Interviewer: Which surface of the target does the binder cover?

Designer: A mostly helical face of a co-chaperone DjlA N-terminal domain-containing protein from Alphaproteobacteria, where alanines and larger hydrophobic side chains lie among charged and polar ones. Every structure and outcome here is computed, with no measurement behind it.

Interviewer: The target sequence is: MPASPEAISPARGRAMTAAMNAVSAEVLLLLRLALTDEAIGSREADVLRRFAASVLKFSDDEVAEIMSALEDLALEVDIMQARANFRQMSHERRLILAETLFELAMRDAELGCRAERLTTRVCDVLALGAEDVAHLSG

The starting minibinder, our first parent sequence, is: NEKRKELKRMLFDMYTDFTQLIEKLGKGEISIEEIEEILDEYVEKLEEFIEENNLDEEDYKELRIFERFFRKLLQ

Predicted starting complex, target first:
């Protein structure tokens, strides 16, 4: 992660770490929204917990806590509001989020089993067309 | 409860706004200190909303979960 401890100030190192964490947090929210419009079952909860643990440097208790809060949030959020928030991002950023999500998701066997549905839902939320993500399905 | 649904919408907006603020941090357009001040302001507004609308301790607990999450992302 850090290139050189002596060459990087604490403020710059903190900023670099925070920037990486922000992409992870956005991808986590996107994955939750793309999985289903309904309450998740135990298999889906396990998938999200593993995904969150792989992208966040949090303890198991912290991951469980935020995942429960995110589920409560996702059940009450208007899907049109969620789409609007993501779609206000630049096209380039929406592509980065999709690429990051798919790269991480393909390492999980359960997400790989539902790759076609996941791709369709991610593209719907992010307003991306098949041509925008065709290279990721390869 | 319509007011609890509005709280959830505000929390969702905070989530997406916060991640965009961090993007500006990576571009050098904002400092960590400025983001923490903005987070303080979000938290204060949400606390006032909960109090003004007589929402309960579960809603405060949820706000604290998101607040701790965002502060940890900045570590």
């Amino acid at each position: 992660m850090p290139a050189s401890p002596e060459a990087i100030s604490p403020a710059r190192g903190r900023a670099m770490t925070a920037a990486m964490n922000a992409v992870s947090a956005e991808v986590l929210l996107l994955l939750r929204l793309a999985l289903t419009d309904e309450a998740i079952g135990s298999r889906e909860a396990d998938v999200l917990r593993r995904f969150a643990a792989s992208v966040l440097k949090f303890s198991d208790d912290e991951v469980a806590e935020i995942m429960s809060a995110l589920e409560d949030l996702a059940l009450e959020v208007d899907i049109m509001q969620a789409r609007a928030n993501f779609r206000q991002m630049s096209h380039e950023r929406r592509l980065i989020l999709a690429e990051t999500l798919f790269e991480l998701a393909m390492r999980d066997a359960e997400l790989g089993c539902r790759a076609e549905r996941l791709t369709t839902r991610v593209c719907d939320v992010l307003a991306l067309g098949a041509e925008d993500v065709a290279h990721l399905s390869g | 409860n319509e007011k609890r649904k509005e709280l959830k919408r505000m929390l969702f907006d905070m989530y997406t706004d916060f991640t965009q603020l961090i993007e500006k941090l990576g571009k050098g357009e904002i400092s960590i200190e400025e983001i923490e001040e903005i987070l303080d302001e979000y938290v204060e507004k949400l606390e006032e909303f909960i109090e003004e609308n007589n929402l309960d301790e579960e809603d405060y607990k949820e706000l604290r979960i998101f607040e701790r999450f965002f502060r940890k992302l900045l570590q």

With threonine in place of Arg9 and glutamine in place of Glu23, how does the binder compare with that parent?

Designer: It is predicted to bind far worse, with no reliable placement on the target. In the parent's first helix, Arg9 meets target Gln81 and Glu23 forms a salt bridge with target Arg93. Losing that charge pair may matter, but neither edit is isolated.

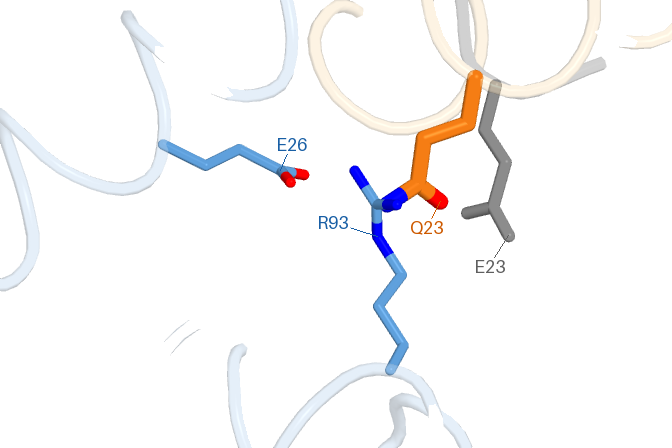
Glutamine in place of Glu23, overlaid on the parent's pose near target Glu26 and Arg93, with the old side chain gray, the new orange and target residues blue. Here and below, any dashes link polar atoms that lie close in one sampled model; only those that persist from model to model count as bonds in the text.

Interviewer: Does the binder fit better with alanine in place of Lys8, glycine in place of Tyr15, tyrosine in place of Phe69 and valine in place of Leu74?

Designer: No, predicted binding worsens greatly, and no convincing complex emerges. Binder Tyr15 normally rests against target Ala25, Leu29 and Leu70. Glycine removes that ring and tends to loosen helices, making it one suspect among the four.

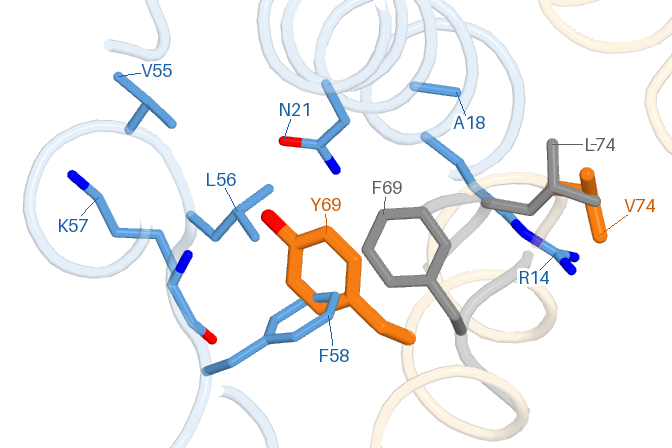
Tyrosine in place of Phe69 and valine in place of Leu74, overlaid on the parent's pose near target Arg14, Leu56 and Phe58.

Interviewer: Were the binder to carry methionine in place of Phe12 and asparagine in place of Asp13, how would it fare?

Designer: It is predicted to match the parent. Met12 still reaches target Leu29, Leu73 and Val77, and Asn13 keeps a hydrogen bond to target Asn85. The contacts they give up appear dispensable.

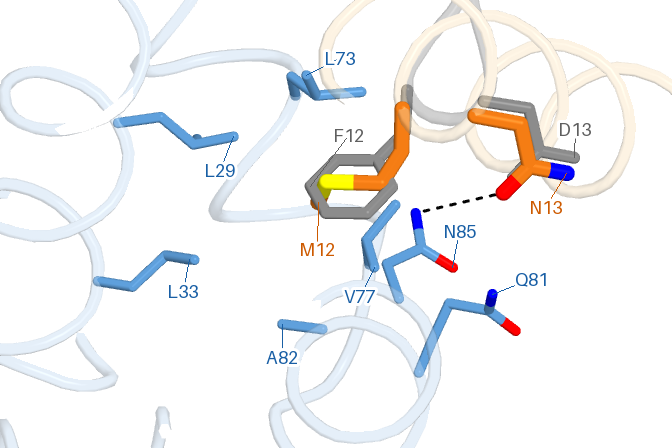
Methionine in place of Phe12 and asparagine in place of Asp13, near target Leu29, Val77 and Asn85.

Interviewer: Would asparagine in place of binder Glu62 mature affinity?

Designer: No, predicted affinity stays flat. This third-helix edit turns a like-charge encounter with target Asp72 into a hydrogen bond and adds contact with target Ala69. That looks favorable but brings no clear gain, so the parent stays.

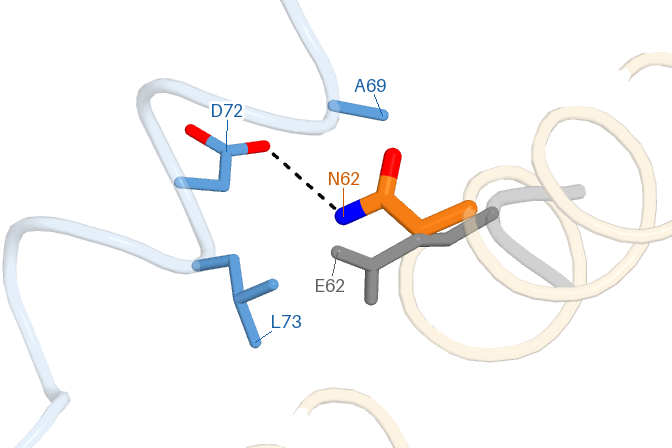
Asparagine in place of Glu62, near target Ala69, Asp72 and Leu73.

Interviewer: True or false: a binder with glutamate in place of Arg68 and histidine in place of Leu73 roughly equals the parent?

Designer: False; modelled binding is far worse, and its position is uncertain. Glutamate puts a negative charge where Arg68 pairs with target Glu65, while histidine brings polarity where leucine meets target Asn21 and Ala25. Either could hurt.

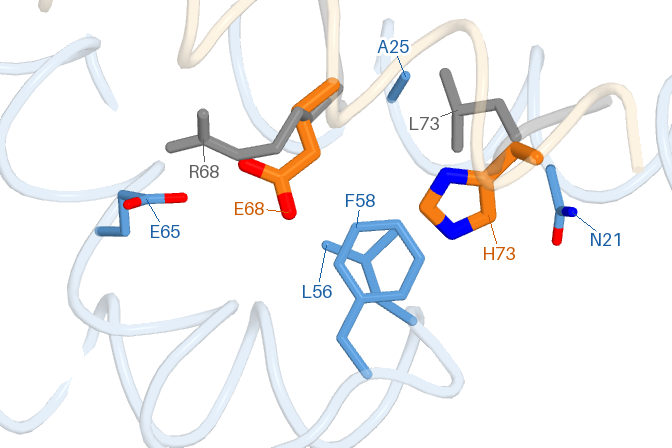
Histidine in place of Leu73 and glutamate in place of Arg68, overlaid on the parent's pose near target Asn21, Ala25 and Glu65.

Interviewer: How does the binder compare after taking serine in place of Thr16, leucine in place of Gly26, valine in place of Phe66 and glutamine in place of Leu74?

Designer: Its predicted binding is far weaker, with no dependable docking. Binder Phe66 spans target Ile66, Ala69, Leu70 and Leu73. Valine may be too short for that patch, though the other edits could contribute.

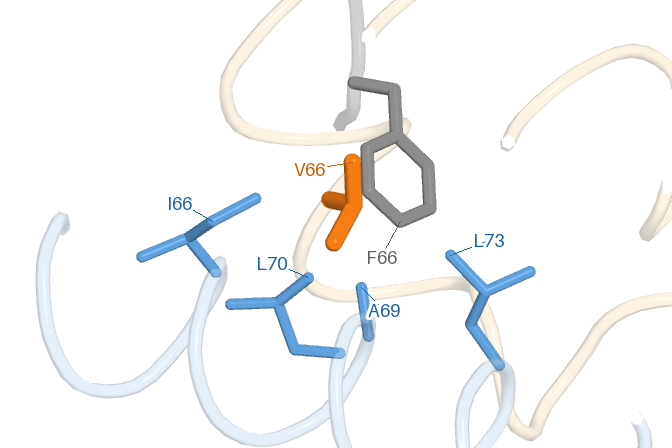
Valine in place of Phe66, overlaid on the parent's pose near target Ile66, Ala69, Leu70 and Leu73.

Interviewer: Does alanine in place of binder Arg68 improve complementarity?

Designer: No, computed binding falls sharply, leaving no trustworthy arrangement. This lone edit removes the salt bridge to target Glu65, suggesting that the pair helps anchor the third helix.

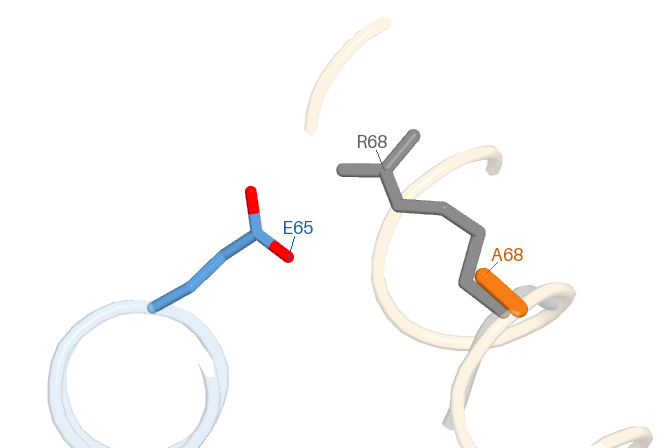
Alanine in place of Arg68, overlaid on the parent's pose near target Glu65.

Interviewer: Suppose the binder carries arginine in place of Lys5, asparagine in place of Thr19, tryptophan in place of Ile32 and methionine in place of Phe66. How would it fare?

Designer: Far worse, by prediction, and it cannot be placed reliably. The parent's Thr19 hydrogen-bonds to target Glu26, its Ile32 touches target Arg14, and its Phe66 covers a hydrophobic patch. Disturbing any of these might be responsible.

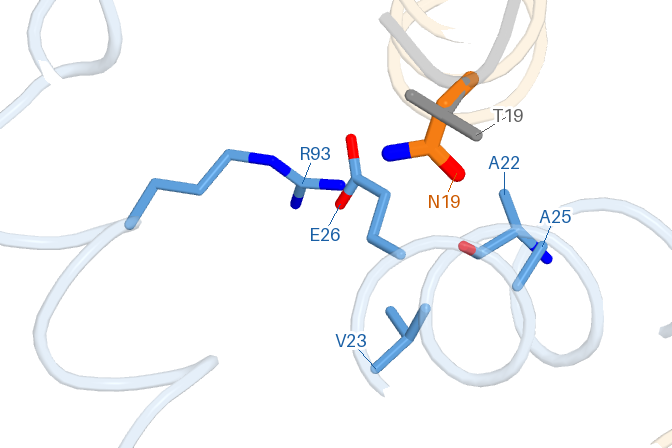
Asparagine in place of Thr19, overlaid on the parent's pose near target Ala22 and Glu26.

Interviewer: Would phenylalanine in place of binder Thr16 count as affinity maturation?

Designer: Yes, predicted affinity rises. Threonine's hydrogen bond to target Asn85 goes, but the ring lies against target Leu29, Asn85, Phe86 and Met89. Burying that largely hydrophobic surface probably outweighs the lost bond. This becomes the parent sequence.

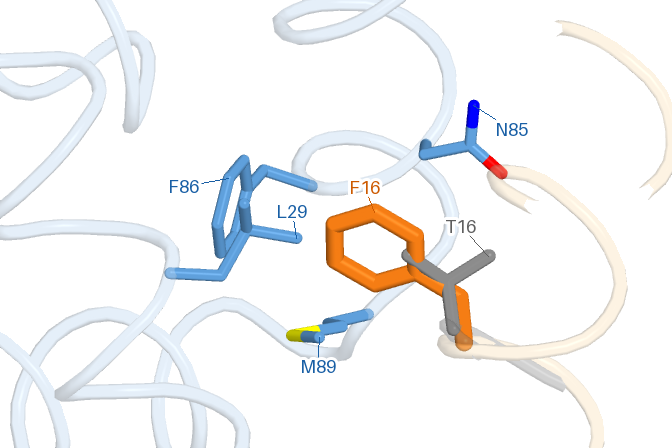
Phenylalanine in place of Thr16, near target Leu29, Asn85, Phe86 and Met89.

Interviewer: True or false: valine in place of Ile32 and lysine in place of Arg68 leave the binder level with this parent?

Designer: False; it is predicted to bind worse. Lys68 keeps the salt bridge to target Glu65, but the shorter Val32, in the second helix, loses target Arg14. Binder Asp13 also loses its hydrogen bond to target Asn85. Either edit could carry the cost.

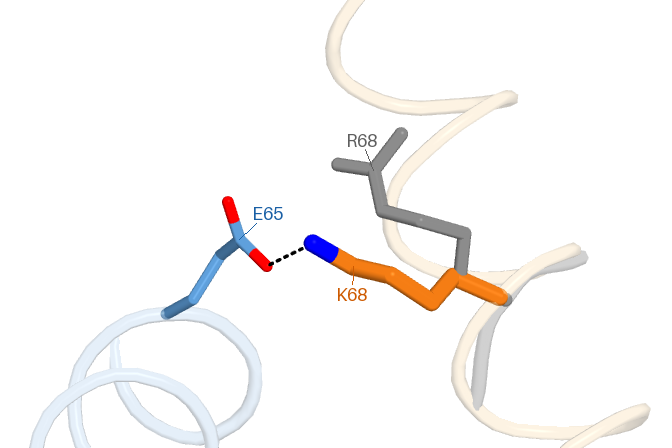
Lysine in place of Arg68, near target Glu65.

Interviewer: How does the binder compare with tryptophan in place of Leu25, histidine in place of Glu62, isoleucine in place of Leu73 and glutamate in place of Leu74?

Designer: Expected binding is far worse, with no credible complex. Tryptophan might crowd target Ala15, or isoleucine's branching might fit poorly against target Asn21 and Ala25, but both are guesses from the parent's contacts.

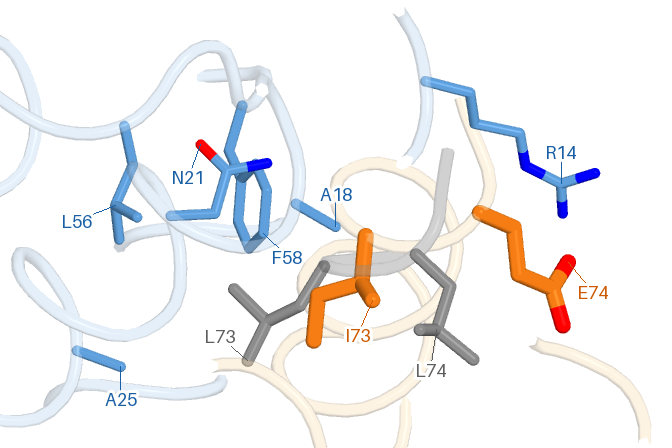
Isoleucine in place of Leu73 and glutamate in place of Leu74, overlaid on the parent's pose near target Arg14, Asn21 and Ala25.

Interviewer: Is the binder more complementary with tyrosine in place of Lys8, leucine in place of Ile22, alanine in place of Gly26 and asparagine in place of Glu62?

Designer: Yes, predicted binding improves. Tyr8 adds contact with target Asp72, Leu22 with target Asn21, and Ala26 with target Ala15 and Ala19, although a few other contacts disappear. Asn62 again hydrogen-bonds to target Asp72; since it is neutral alone in the earlier trial, the gain probably involves the others. All four enter the parent sequence.

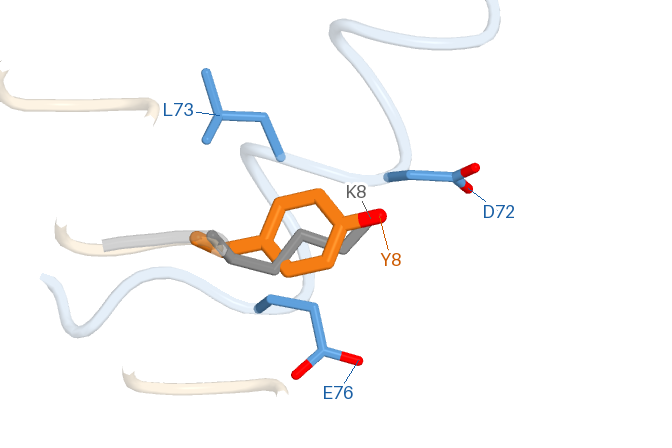
Tyrosine in place of Lys8, near target Asp72, Leu73 and Glu76.

Interviewer: How would that binder fare with tyrosine in place of Leu11 and glutamine in place of Phe69?

Designer: Far worse in the prediction, which finds no settled placement. Leu11 only grazes target Leu73, whereas Phe69 nestles among target Ala25, Leu56, Phe58 and Ile66. Polar glutamine probably suits that pocket poorly, though the bulkier Tyr11 could also interfere.

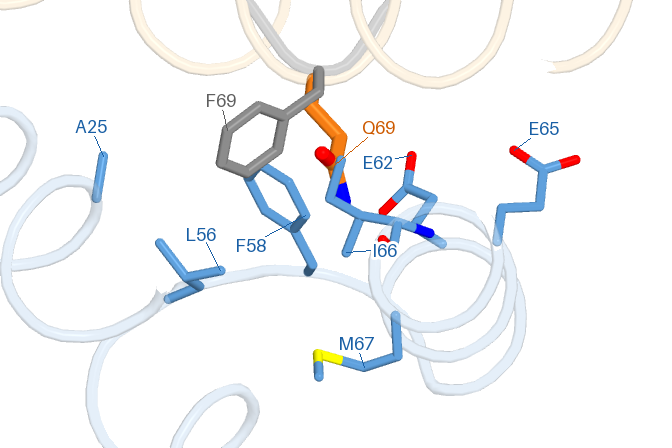
Glutamine in place of Phe69, overlaid on the parent's pose near target Ala25, Leu56, Phe58 and Ile66.

Interviewer: Is asparagine in place of binder Arg9 an affinity-maturing edit?

Designer: No, computed affinity is about the same. Asparagine stays against target Gln81, and a hydrogen bond to the backbone of target loop residue Asp78 replaces one to Gln81. The trade seems even, and the parent stays.

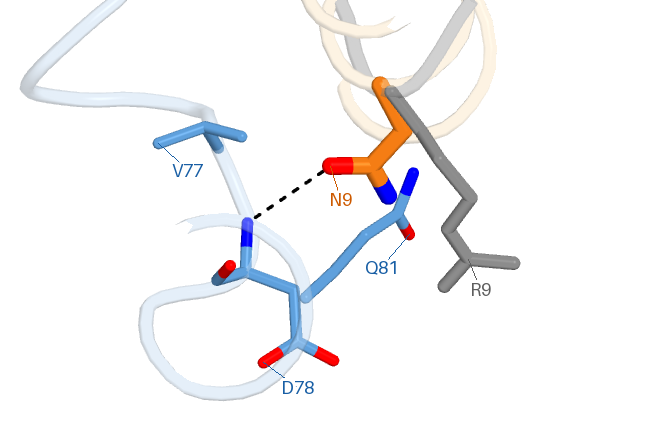
Asparagine in place of Arg9, near target Val77, Asp78 and Gln81.

Interviewer: True or false: the binder matches its parent with asparagine in place of both Arg9 and Asp13, glycine in place of Ala26 and lysine in place of Ile38?

Designer: True, predicted binding is about equal. Asn9 bonds to target Asp78's backbone and Asn13 to target Asn85, while bonds to target Gln81 go. Gly26 only brushes the target, and position 38 makes no lasting contact either way. These edits are not kept.

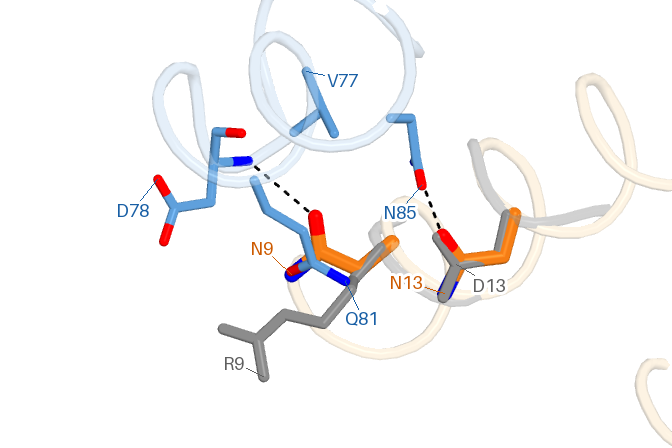
Asparagine in place of both Arg9 and Asp13, near target Asp78, Gln81 and Asn85.

Interviewer: With histidine in place of Arg4, how does the binder compare?

Designer: It is predicted to bind comparably. Histidine adds a hydrogen bond to target Glu76, while some packing against target Ala18 and Ala22 fades, perhaps offsetting it. The parent is unchanged.

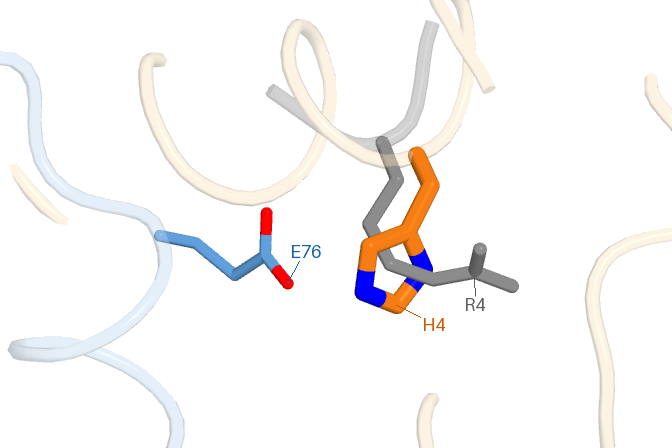
Histidine in place of Arg4, near target Glu76.

Interviewer: Do lysine in place of Tyr8 and phenylalanine in place of Leu22 improve the binder's fit?

Designer: No, modelled binding is far worse. Lys8 forms a salt bridge with target Glu76 but leaves target Asp72 and Leu73. Phe22 keeps target Ala22 but loses target Ala18 and Asn21. The charge pair apparently cannot repay the lost packing, though neither edit is isolated.

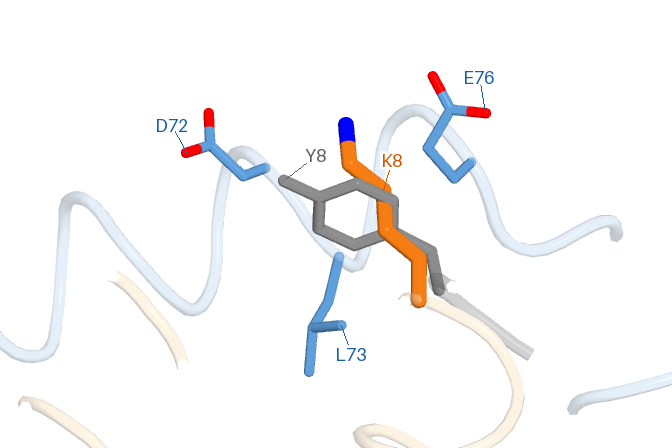
Lysine in place of Tyr8, near target Asp72, Leu73 and Glu76.

Interviewer: Were the binder to carry methionine in place of Glu23 and histidine in place of Phe66, how would it do?

Designer: It is expected to bind worse. Met23 gains target Ala19 but forfeits the salt bridge to target Arg93, and His66 retains only target Ala69 from the hydrophobic patch. Both losses plausibly contribute.

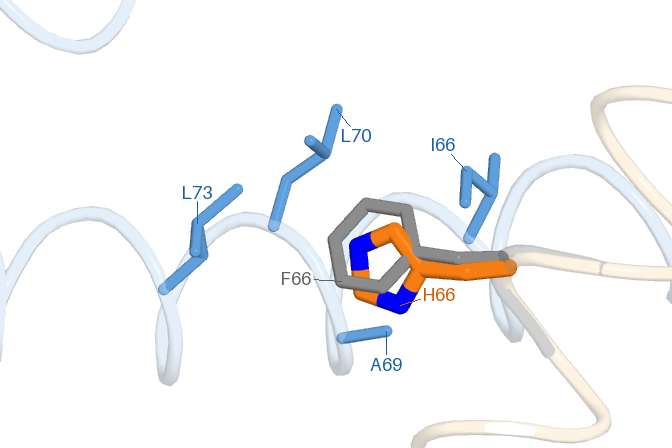
Histidine in place of Phe66, near target Ile66, Ala69, Leu70 and Leu73.

Interviewer: Would asparagine in place of Arg9 with leucine in place of Phe12 mature the binder's affinity?

Designer: Yes, predicted affinity improves, and both are kept. Leu12 gives up several of the ring's contacts and sits against target Val77, Gln81 and Ala82. Asn9 hydrogen-bonds with both target Asp78 and Gln81, and binder Lys5 gains a salt bridge to target Glu76. Since Asn9 alone is neutral, leucine seems to make the difference, by itself or in partnership.

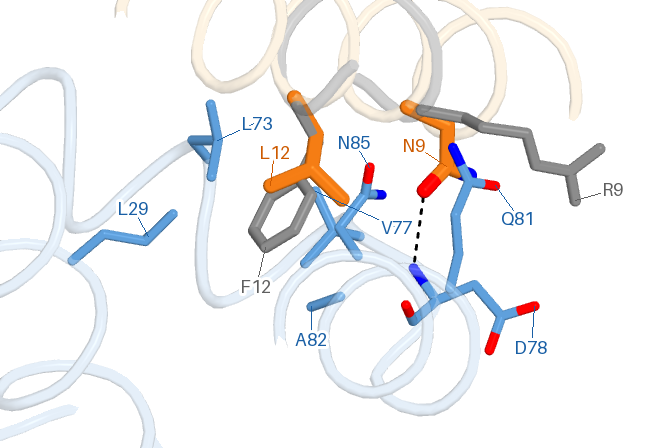
Leucine in place of Phe12 and asparagine in place of Arg9, near target Val77, Asp78, Gln81 and Ala82.

Interviewer: Which design is best overall?

Designer: That one, carrying Tyr8, Asn9, Leu12, Phe16, Leu22, Ala26 and Asn62. It is predicted to bind far better than the start, with a confidently modelled interface.

Its sequence is: NEKRKELYNMLLDMYFDFTQLLEKLAKGEISIEEIEEILDEYVEKLEEFIEENNLDEEDYKNLRIFERFFRKLLQ

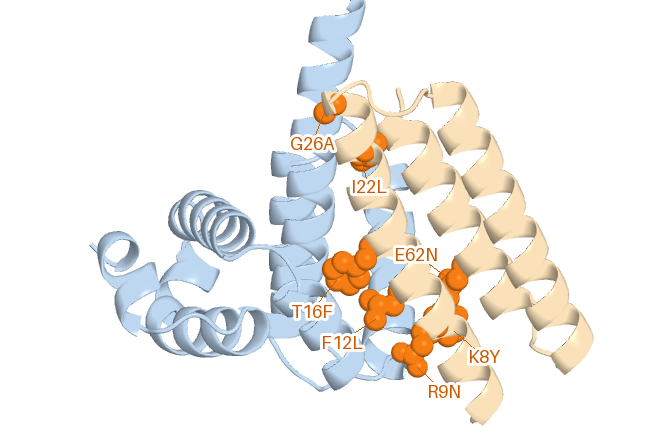
The final complex, with the target pale blue, the binder pale orange and side chains that differ from the start as orange spheres.

Interviewer: What does this target want from a binder?

Designer: The predictions favor hydrophobic packing from the binder's first and third helices, flanked by polar partners. The clearest single-edit evidence supports phenylalanine at 16, against target Leu29, Phe86 and Met89, and arginine at 68, opposite target Glu65.

Grouped edits support tyrosine at 8, leucine at 22 and alanine at 26, as well as leucine at 12 with asparagine at 9. They also suggest keeping aromatic rings at 15, 66 and 69, and glutamate at 23 facing target Arg93.

The predictions argue against removing the positive charge at 68 and, less directly, against small or polar replacements for those rings. An extra hydrogen bond, as at binder position 4 or 62, is not enough by itself to improve predicted binding.